Q: The target is the 3'-5' exonuclease domain of ribonuclease D from Musicola paradisiaca.

Target sequence: YQLITTDDGLSEVCSQARRMPQVALDTEFVRTRTYYPQLGLIQLFDGERLSLIDPLSITVWQPFCDLLLDPAVTKYLHAGSEDLEVFLNAFGLLPTPFVDTQILVAFLGKPLSYGFAALVADYMQVTLDKSESRTDWLARPLSEKQCQYAAADVYYLLPMAIRLVEETT

Starting nanobody: EVQLVESGGGVVQPGGSLRLSCAASGSTHVIVRMYWYRQAAGIERELIATIRLTGNTEYVDSVKGRFTISRDNSENTMYLQMNSLRAEDTGLYYCAARALTLTTSSDYWGQGTLVTVSS

Predicted starting complex, target first:
């Protein structure tokens, strides 16, 4: 993974991602101190580059918003209802086109609430570590464990989503 | 730790077809890009085709329209369908792959499979 902490870095990452037909997205956020979620991290895997975007360091969001709305780029999330709320609160928009892999898995006969870790174990034969899921994502610097945990979510999501789509066709 | 094994090479007449396979094994790493290279006698190894995890393909001009690269992500296997083969396509065909971990990237190579186009 690469940490993205500058507006120029974000512009470059989003430009590269928009050349790809599909990407995996995820977010980390904190709700414990506010009514609505505070965005702590955005994870993006475009199939070549895995980027951890630090929203606390970014001031120009237009390149990312353009990526979210790009009709040529499909965005994959797993069980993405909270991530969509975070995007709506932070940017006033929703990713389009968007595919939720939890819903896609349900069409293959798996339970609708099928967890991400269970799906990764089935498809990638890897046991995910969940120990960082409830850490403080607003604290800086982010630990290596936090970064590896967050990177793993999109690292496994993209190849799994592609395989799920292949199975539905 | 990724292992690549090519197969499907052999002897074929001009105008014939062959299908090469490259099976990737030995790792849980995400393979983000796979490649076919070829090496004719006395010539440097040439990249001829590439395919990304996302399905994007690229070809050198000398094989466009004749060769088709494809990828089965569920089996971590890449294929090269070679049609309308010519004598100049004779050579050793190598599979290569780029794999990511969470922190690094690495390139892996197969041993090669021989393709001979002769009458």
């Amino acid at each position: 993974y690469q940490l993205i902490t500058t507006d120029d870095g974000l512009s470059e990452v989003c430009s590269q991602a928009r050349r790809m037909p599909q990407v995996a997205l995820d977010t980390e956020f904190v709700r414990t101190r506010t009514y609505y979620p505070q965005l702590g991290l955005i994870q993006l895997f475009d199939g070549e580059r895995l980027s951890l975007i630090d929203p606390l360091s970014i001031t120009v969001w237009q390149p990312f918003c353009d990526l979210l709305l790009d009709p040529a780029v499909t965005k994959y999330l797993h069980a993405g209802s909270e991530d969509l709320e975070v995007f709506l609160n932070a940017f006033g928009l929703l990713p389009t086109p968007f595919v939720d892999t939890q819903i896609l898995v349900a069409f293959l006969g798996k339970p609708l609430s099928y967890g991400f870790a269970a799906l990764v174990a089935d498809y990638m034969q890897v046991t995910l570590d969940k120990s960082e899921s409830r850490t403080d994502w607003l604290a800086r610097p982010l630990s290596e464990k936090q970064c590896q945990y967050a990177a793993a979510d999109v690292y496994y999501l993209l190849p799994m989503a592609i395989r799920l789509v292949e199975e539905t066709t | 730790e990724v292992q690549l094994v090519e197969s499907g090479g052999g002897v074929v007449q001009p105008g014939g077809s062959l299908r090469l396979s490259c099976a990737a094994s030995g790792s849980t790493h995400v393979i983000v890009r796979m490649y076919w290279y070829r090496q004719a006698a006395g010539i440097e190894r040439e990249l001829i085709a590439t395919i990304r995890l996302t399905g994007n393909t690229e070809y050198v001009d000398s094989v466009k329209g004749r060769f088709t690269i494809s990828r089965d992500n569920s089996e971590n296997t890449m294929y090269l369908q070679m049609n309308s083969l010519r004598a100049e396509d004779t050579g050793l065909y190598y599979c290569a792959a780029r794999a990511l971990t969470l922190t690094t990237s690495s390139d892996y190579w197969g041993q090669g499979t021989l393709v001979t186009v002769s009458s």

All structures and binding outcomes here are computed predictions, not laboratory measurements.

The first mutant, numbering each chain sequentially, is L53M. In CDR2, L53 rests against the target's L158, P159 and I162. What does methionine do?

A: Predicted affinity is about unchanged, so the starting design remains the current lead. M53 reaches target F45 but leaves I162, and binder T54 loses its backbone hydrogen bond to target Q22. The gains and losses may cancel.

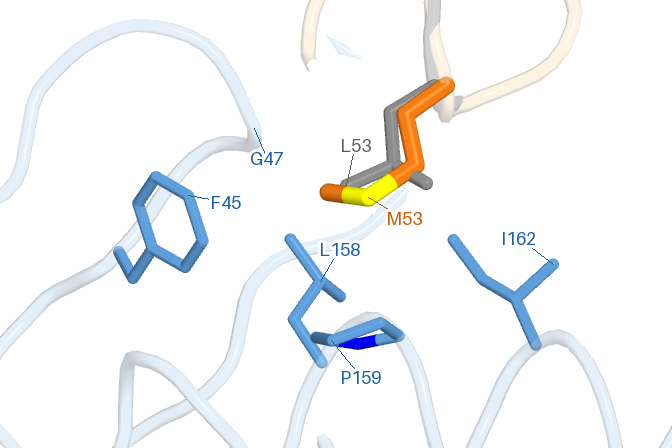
L53M, with the old side chain gray, the new one orange, and target residues including F45, L158, P159 and I162 blue. These views use one predicted model apiece and draw its polar contacts as dashes; only those that persist from model to model count as bonds in the text.

Q: What about L100N+L102Y in CDR3? L100 touches target F45, while L102 lies along target Q148, A151, A152 and Y155.

A: Predicted affinity decreases sharply, and the pair is dropped. The mutant has no reliable modelled placement. Polar asparagine may suit this hydrophobic surface poorly, or tyrosine may be too bulky, but neither can be blamed alone.

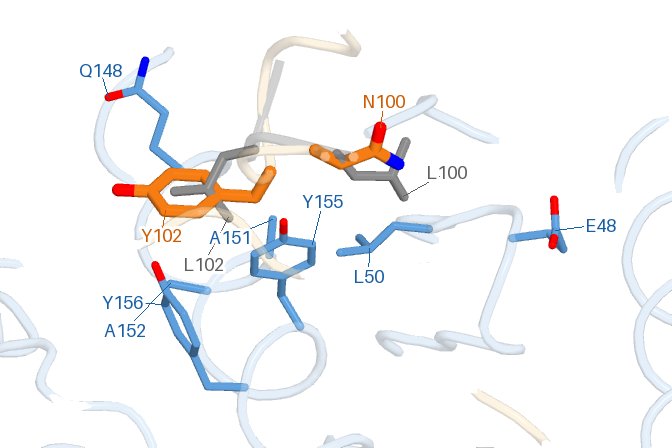
L100N+L102Y near target Q148, A151, A152 and Y155.

Q: And H29F+T54V? In CDR1, H29 only grazes target Y155; in CDR2, T54 meets target P21 and Q22.

A: Predicted affinity increases, making this the current lead. F29 still only grazes Y155, whereas V54 keeps the backbone hydrogen bond to Q22 and adds target M20 and L158. Replacing a hydroxyl with a methyl plausibly suits those nonpolar neighbours, though this mutant does not separate the two mutations.

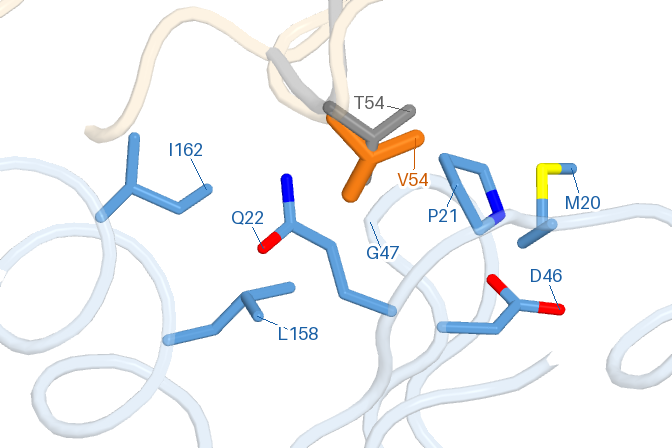
T54V beside target M20, P21, Q22 and L158.

Q: How does V32I+R52Y fare? V32 in CDR1 touches target G47, and R52 in CDR2 touches target M20 and forms a salt bridge with E48.

A: There is little change in predicted affinity, so the pair is not kept. I32 extends to target E48, while Y52 leans on E48 without the salt bridge or the M20 contact. Added packing may offset those losses.

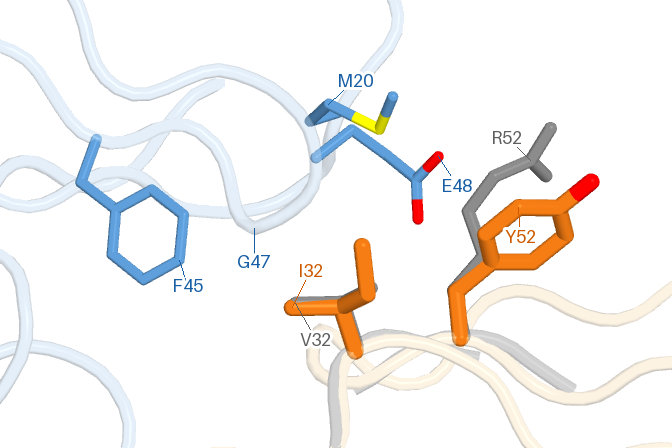
V32I+R52Y with target M20, F45, G47 and E48.

Q: What does V54T do alone? The valine contacts target M20, P21, Q22 and L158.

A: It decreases predicted affinity, so valine stays. Threonine keeps the backbone hydrogen bond but loses M20 and L158, which suggests that valine's nonpolar contacts contributed to the earlier gain.

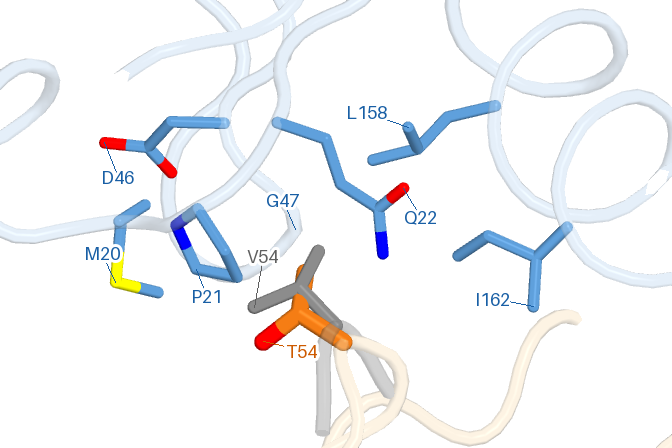
V54T among target M20, P21, Q22 and L158.

Q: In CDR3, T101 only brushes target Y155. What happens with T101W?

A: Predicted affinity decreases, and threonine is retained. Tryptophan hardly engages Y155 either. Hydrogen bonds appear elsewhere, to target M124 and R163, so the contacts do not explain the decline.

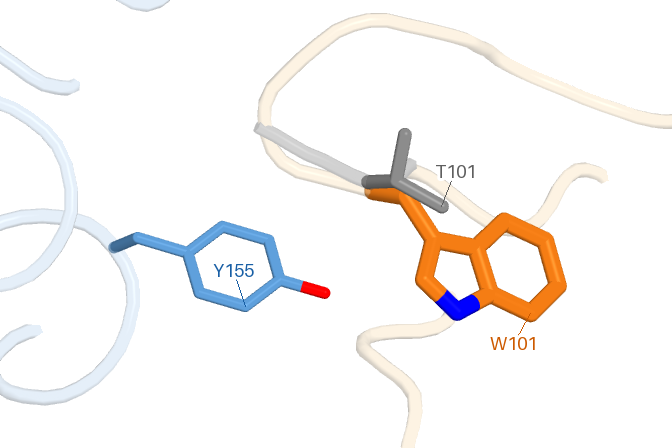
T101W next to target Y155.

Q: What about V32I+R52Y+V54T+L100M? On the target, V32 meets G47, R52 meets M20 and E48, V54 covers the patch around P21, and L100 touches F45.

A: A slight increase in predicted affinity makes this the current lead, with all four mutations carried forward. I32 and Y52 both touch target E48, T54 lacks the contact with target L158, and M100 lies against target Y155 as well as F45. Since the other mutations were neutral or unfavorable earlier, L100M is the likeliest contributor, although it is not isolated here.

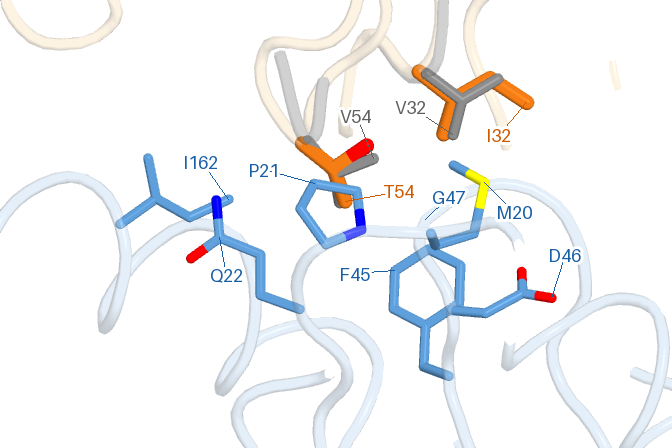
V54T and V32I near target M20, P21, Q22 and G47.

Q: And T28M+R33K in CDR1? T28 touches target V126, and R33 forms a salt bridge with target E48.

A: Predicted affinity holds about level, and the current lead stands. M28 only skims target Q125 and V126. K33 preserves the salt bridge, so either positive side chain may serve there.

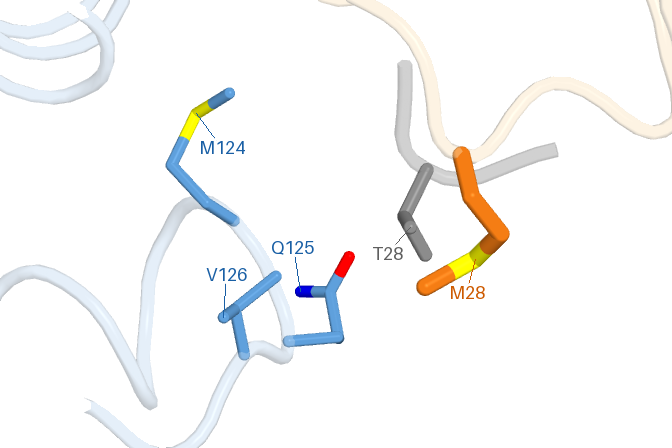
T28M beside target M124, Q125 and V126.

Q: Binder M100 sits against target F45 and Y155. What does M100L do?

A: Predicted affinity decreases, so methionine stays. Leucine touches the same residues and keeps the backbone hydrogen bond to Y155, leaving no clear local explanation. The flexible, unbranched methionine may simply fit the two rings better.

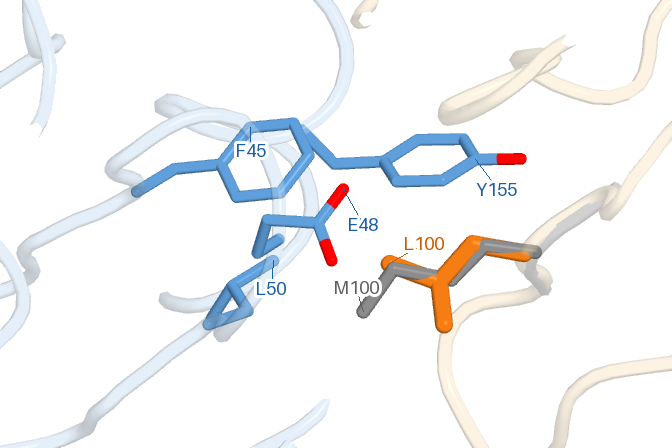
M100L with target F45, E48, L50 and Y155.

Q: T57 in CDR2 has no consistent contact with the target. How does T57I fare?

A: Predicted affinity increases slightly, and I57 joins the current lead. It also stays clear of the target, but neighbouring binder N56 gains a hydrogen bond to the backbone of target R19. The effect may be indirect, through the loop's shape.

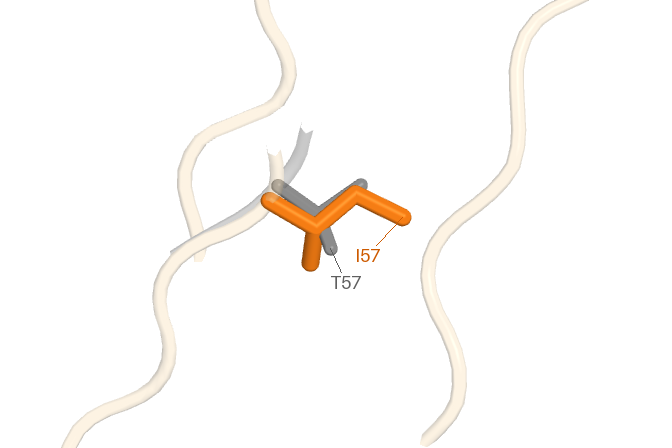
T57I, with no target residue close enough to be drawn.

Q: What about T54Q? The threonine touches target P21 and Q22, with a backbone hydrogen bond to Q22.

A: The mutation leaves predicted affinity about the same and is not kept. Glutamine adds hydrogen bonds to the backbones of target Q22 and D46, while binder N56 loses its bond to target R19. The new bonds may only repay that loss and the cost of taking an amide out of water.

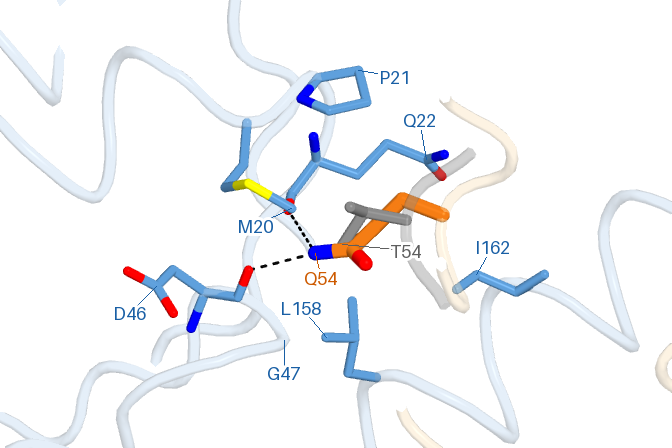
T54Q near target P21, Q22 and D46.

Q: With I57 in place, what does M100L do? M100 still contacts target F45 and Y155.

A: Again predicted affinity decreases, and methionine is kept. Leucine has the same partners, though the bond from binder N56 to target R19 disappears. Two backgrounds now favor methionine, plausibly for its shape.

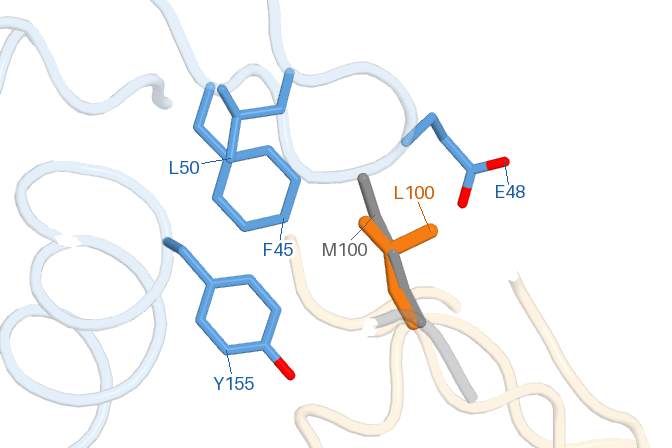
M100L beside target F45, L50 and Y155.

Q: And I32V? The isoleucine spans target G47 and E48.

A: The result is a slight decrease in predicted affinity, so I32 remains. Valine reaches only G47, and binder N56 loses its bond to target R19. Isoleucine's extra carbon seems to give useful reach.

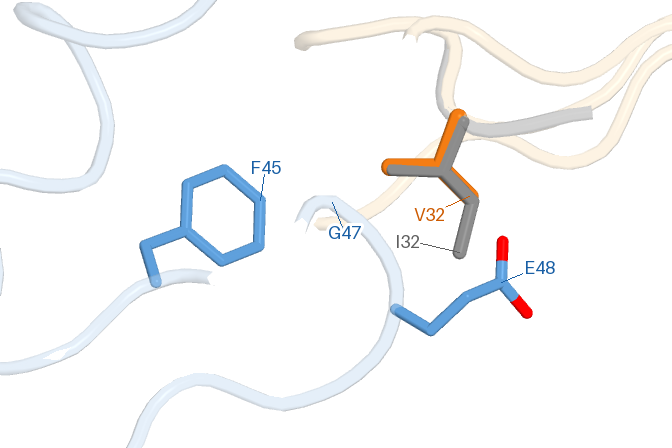
I32V with target F45, G47 and E48.

Q: How about F29L+I32V+Y52R+M100L? F29 grazes target Y155, I32 and Y52 both touch target E48, and M100 meets target F45 and Y155.

A: Together they decrease predicted affinity, and none is kept. L29 remains peripheral and R52 restores a salt bridge to E48, but V32 no longer reaches E48 and L100 no longer lies against Y155. The decline fits the single mutations at 32 and 100; the effects of the other two cannot be separated.

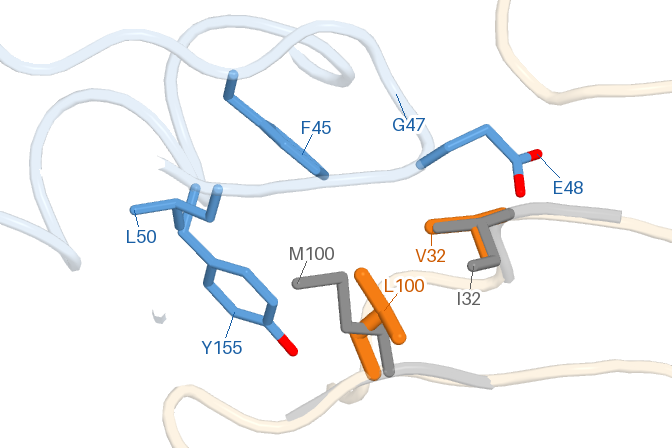
M100L and I32V near target F45, G47, E48 and Y155.

Q: In CDR3, A99 makes no lasting contact with the target. What does A99Y do?

A: Predicted affinity increases slightly, and this mutant becomes the current lead. Y99 finds no stable partner on the target either, while binder T28 loses target V126 and M100 loses its packing against target Y155. The contacts do not explain the gain; an effect on CDR3's conformation is one possibility.

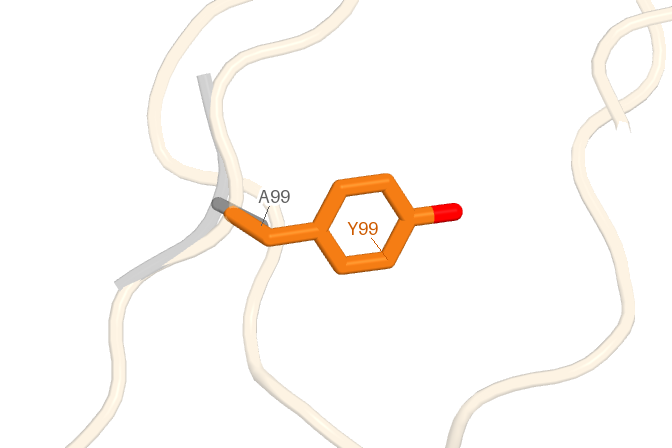
A99Y, with no target residue near enough to show.

Q: Which design is best overall?

A: The one carrying H29F+V32I+R52Y+T57I+A99Y+L100M. Its predicted affinity is far higher than the starting design's, and its interface is modelled with confidence.

Final sequence: EVQLVESGGGVVQPGGSLRLSCAASGSTFVIIRMYWYRQAAGIERELIATIYLTGNIEYVDSVKGRFTISRDNSENTMYLQMNSLRAEDTGLYYCAARYMTLTTSSDYWGQGTLVTVSS

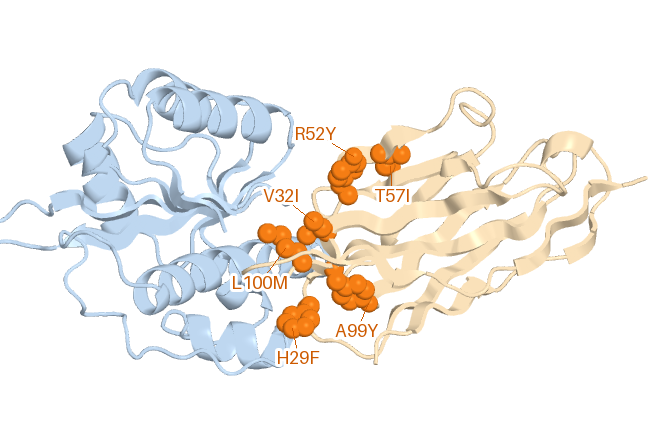
The final complex, with the target pale blue, the binder pale orange and side chains that differ from the start as orange spheres.

Q: What does this target want from a binder?

A: The predictions favor hydrophobic side chains over the target surface around F45, Y155 and P159. Binder V30, L53, M100 and L102 cover it, supported by backbone hydrogen bonds to target Y155 and Y1. Methionine is preferred to leucine at 100, while either serves at 53.

Around target E48, the predictions slightly favor isoleucine over valine at binder position 32. Arginine or lysine at 33 supplies a salt bridge, and a second one from 52 appears dispensable. Position 54 holds target Q22 through its backbone. Valine beats threonine there in the one direct comparison, although the best design carries threonine, and glutamine's extra hydrogen bonds bring no predicted gain. Away from direct contact, binder I57 and Y99 each help slightly.

The predictions disfavor tryptophan at 101 and, most strongly, asparagine at 100 combined with tyrosine at 102.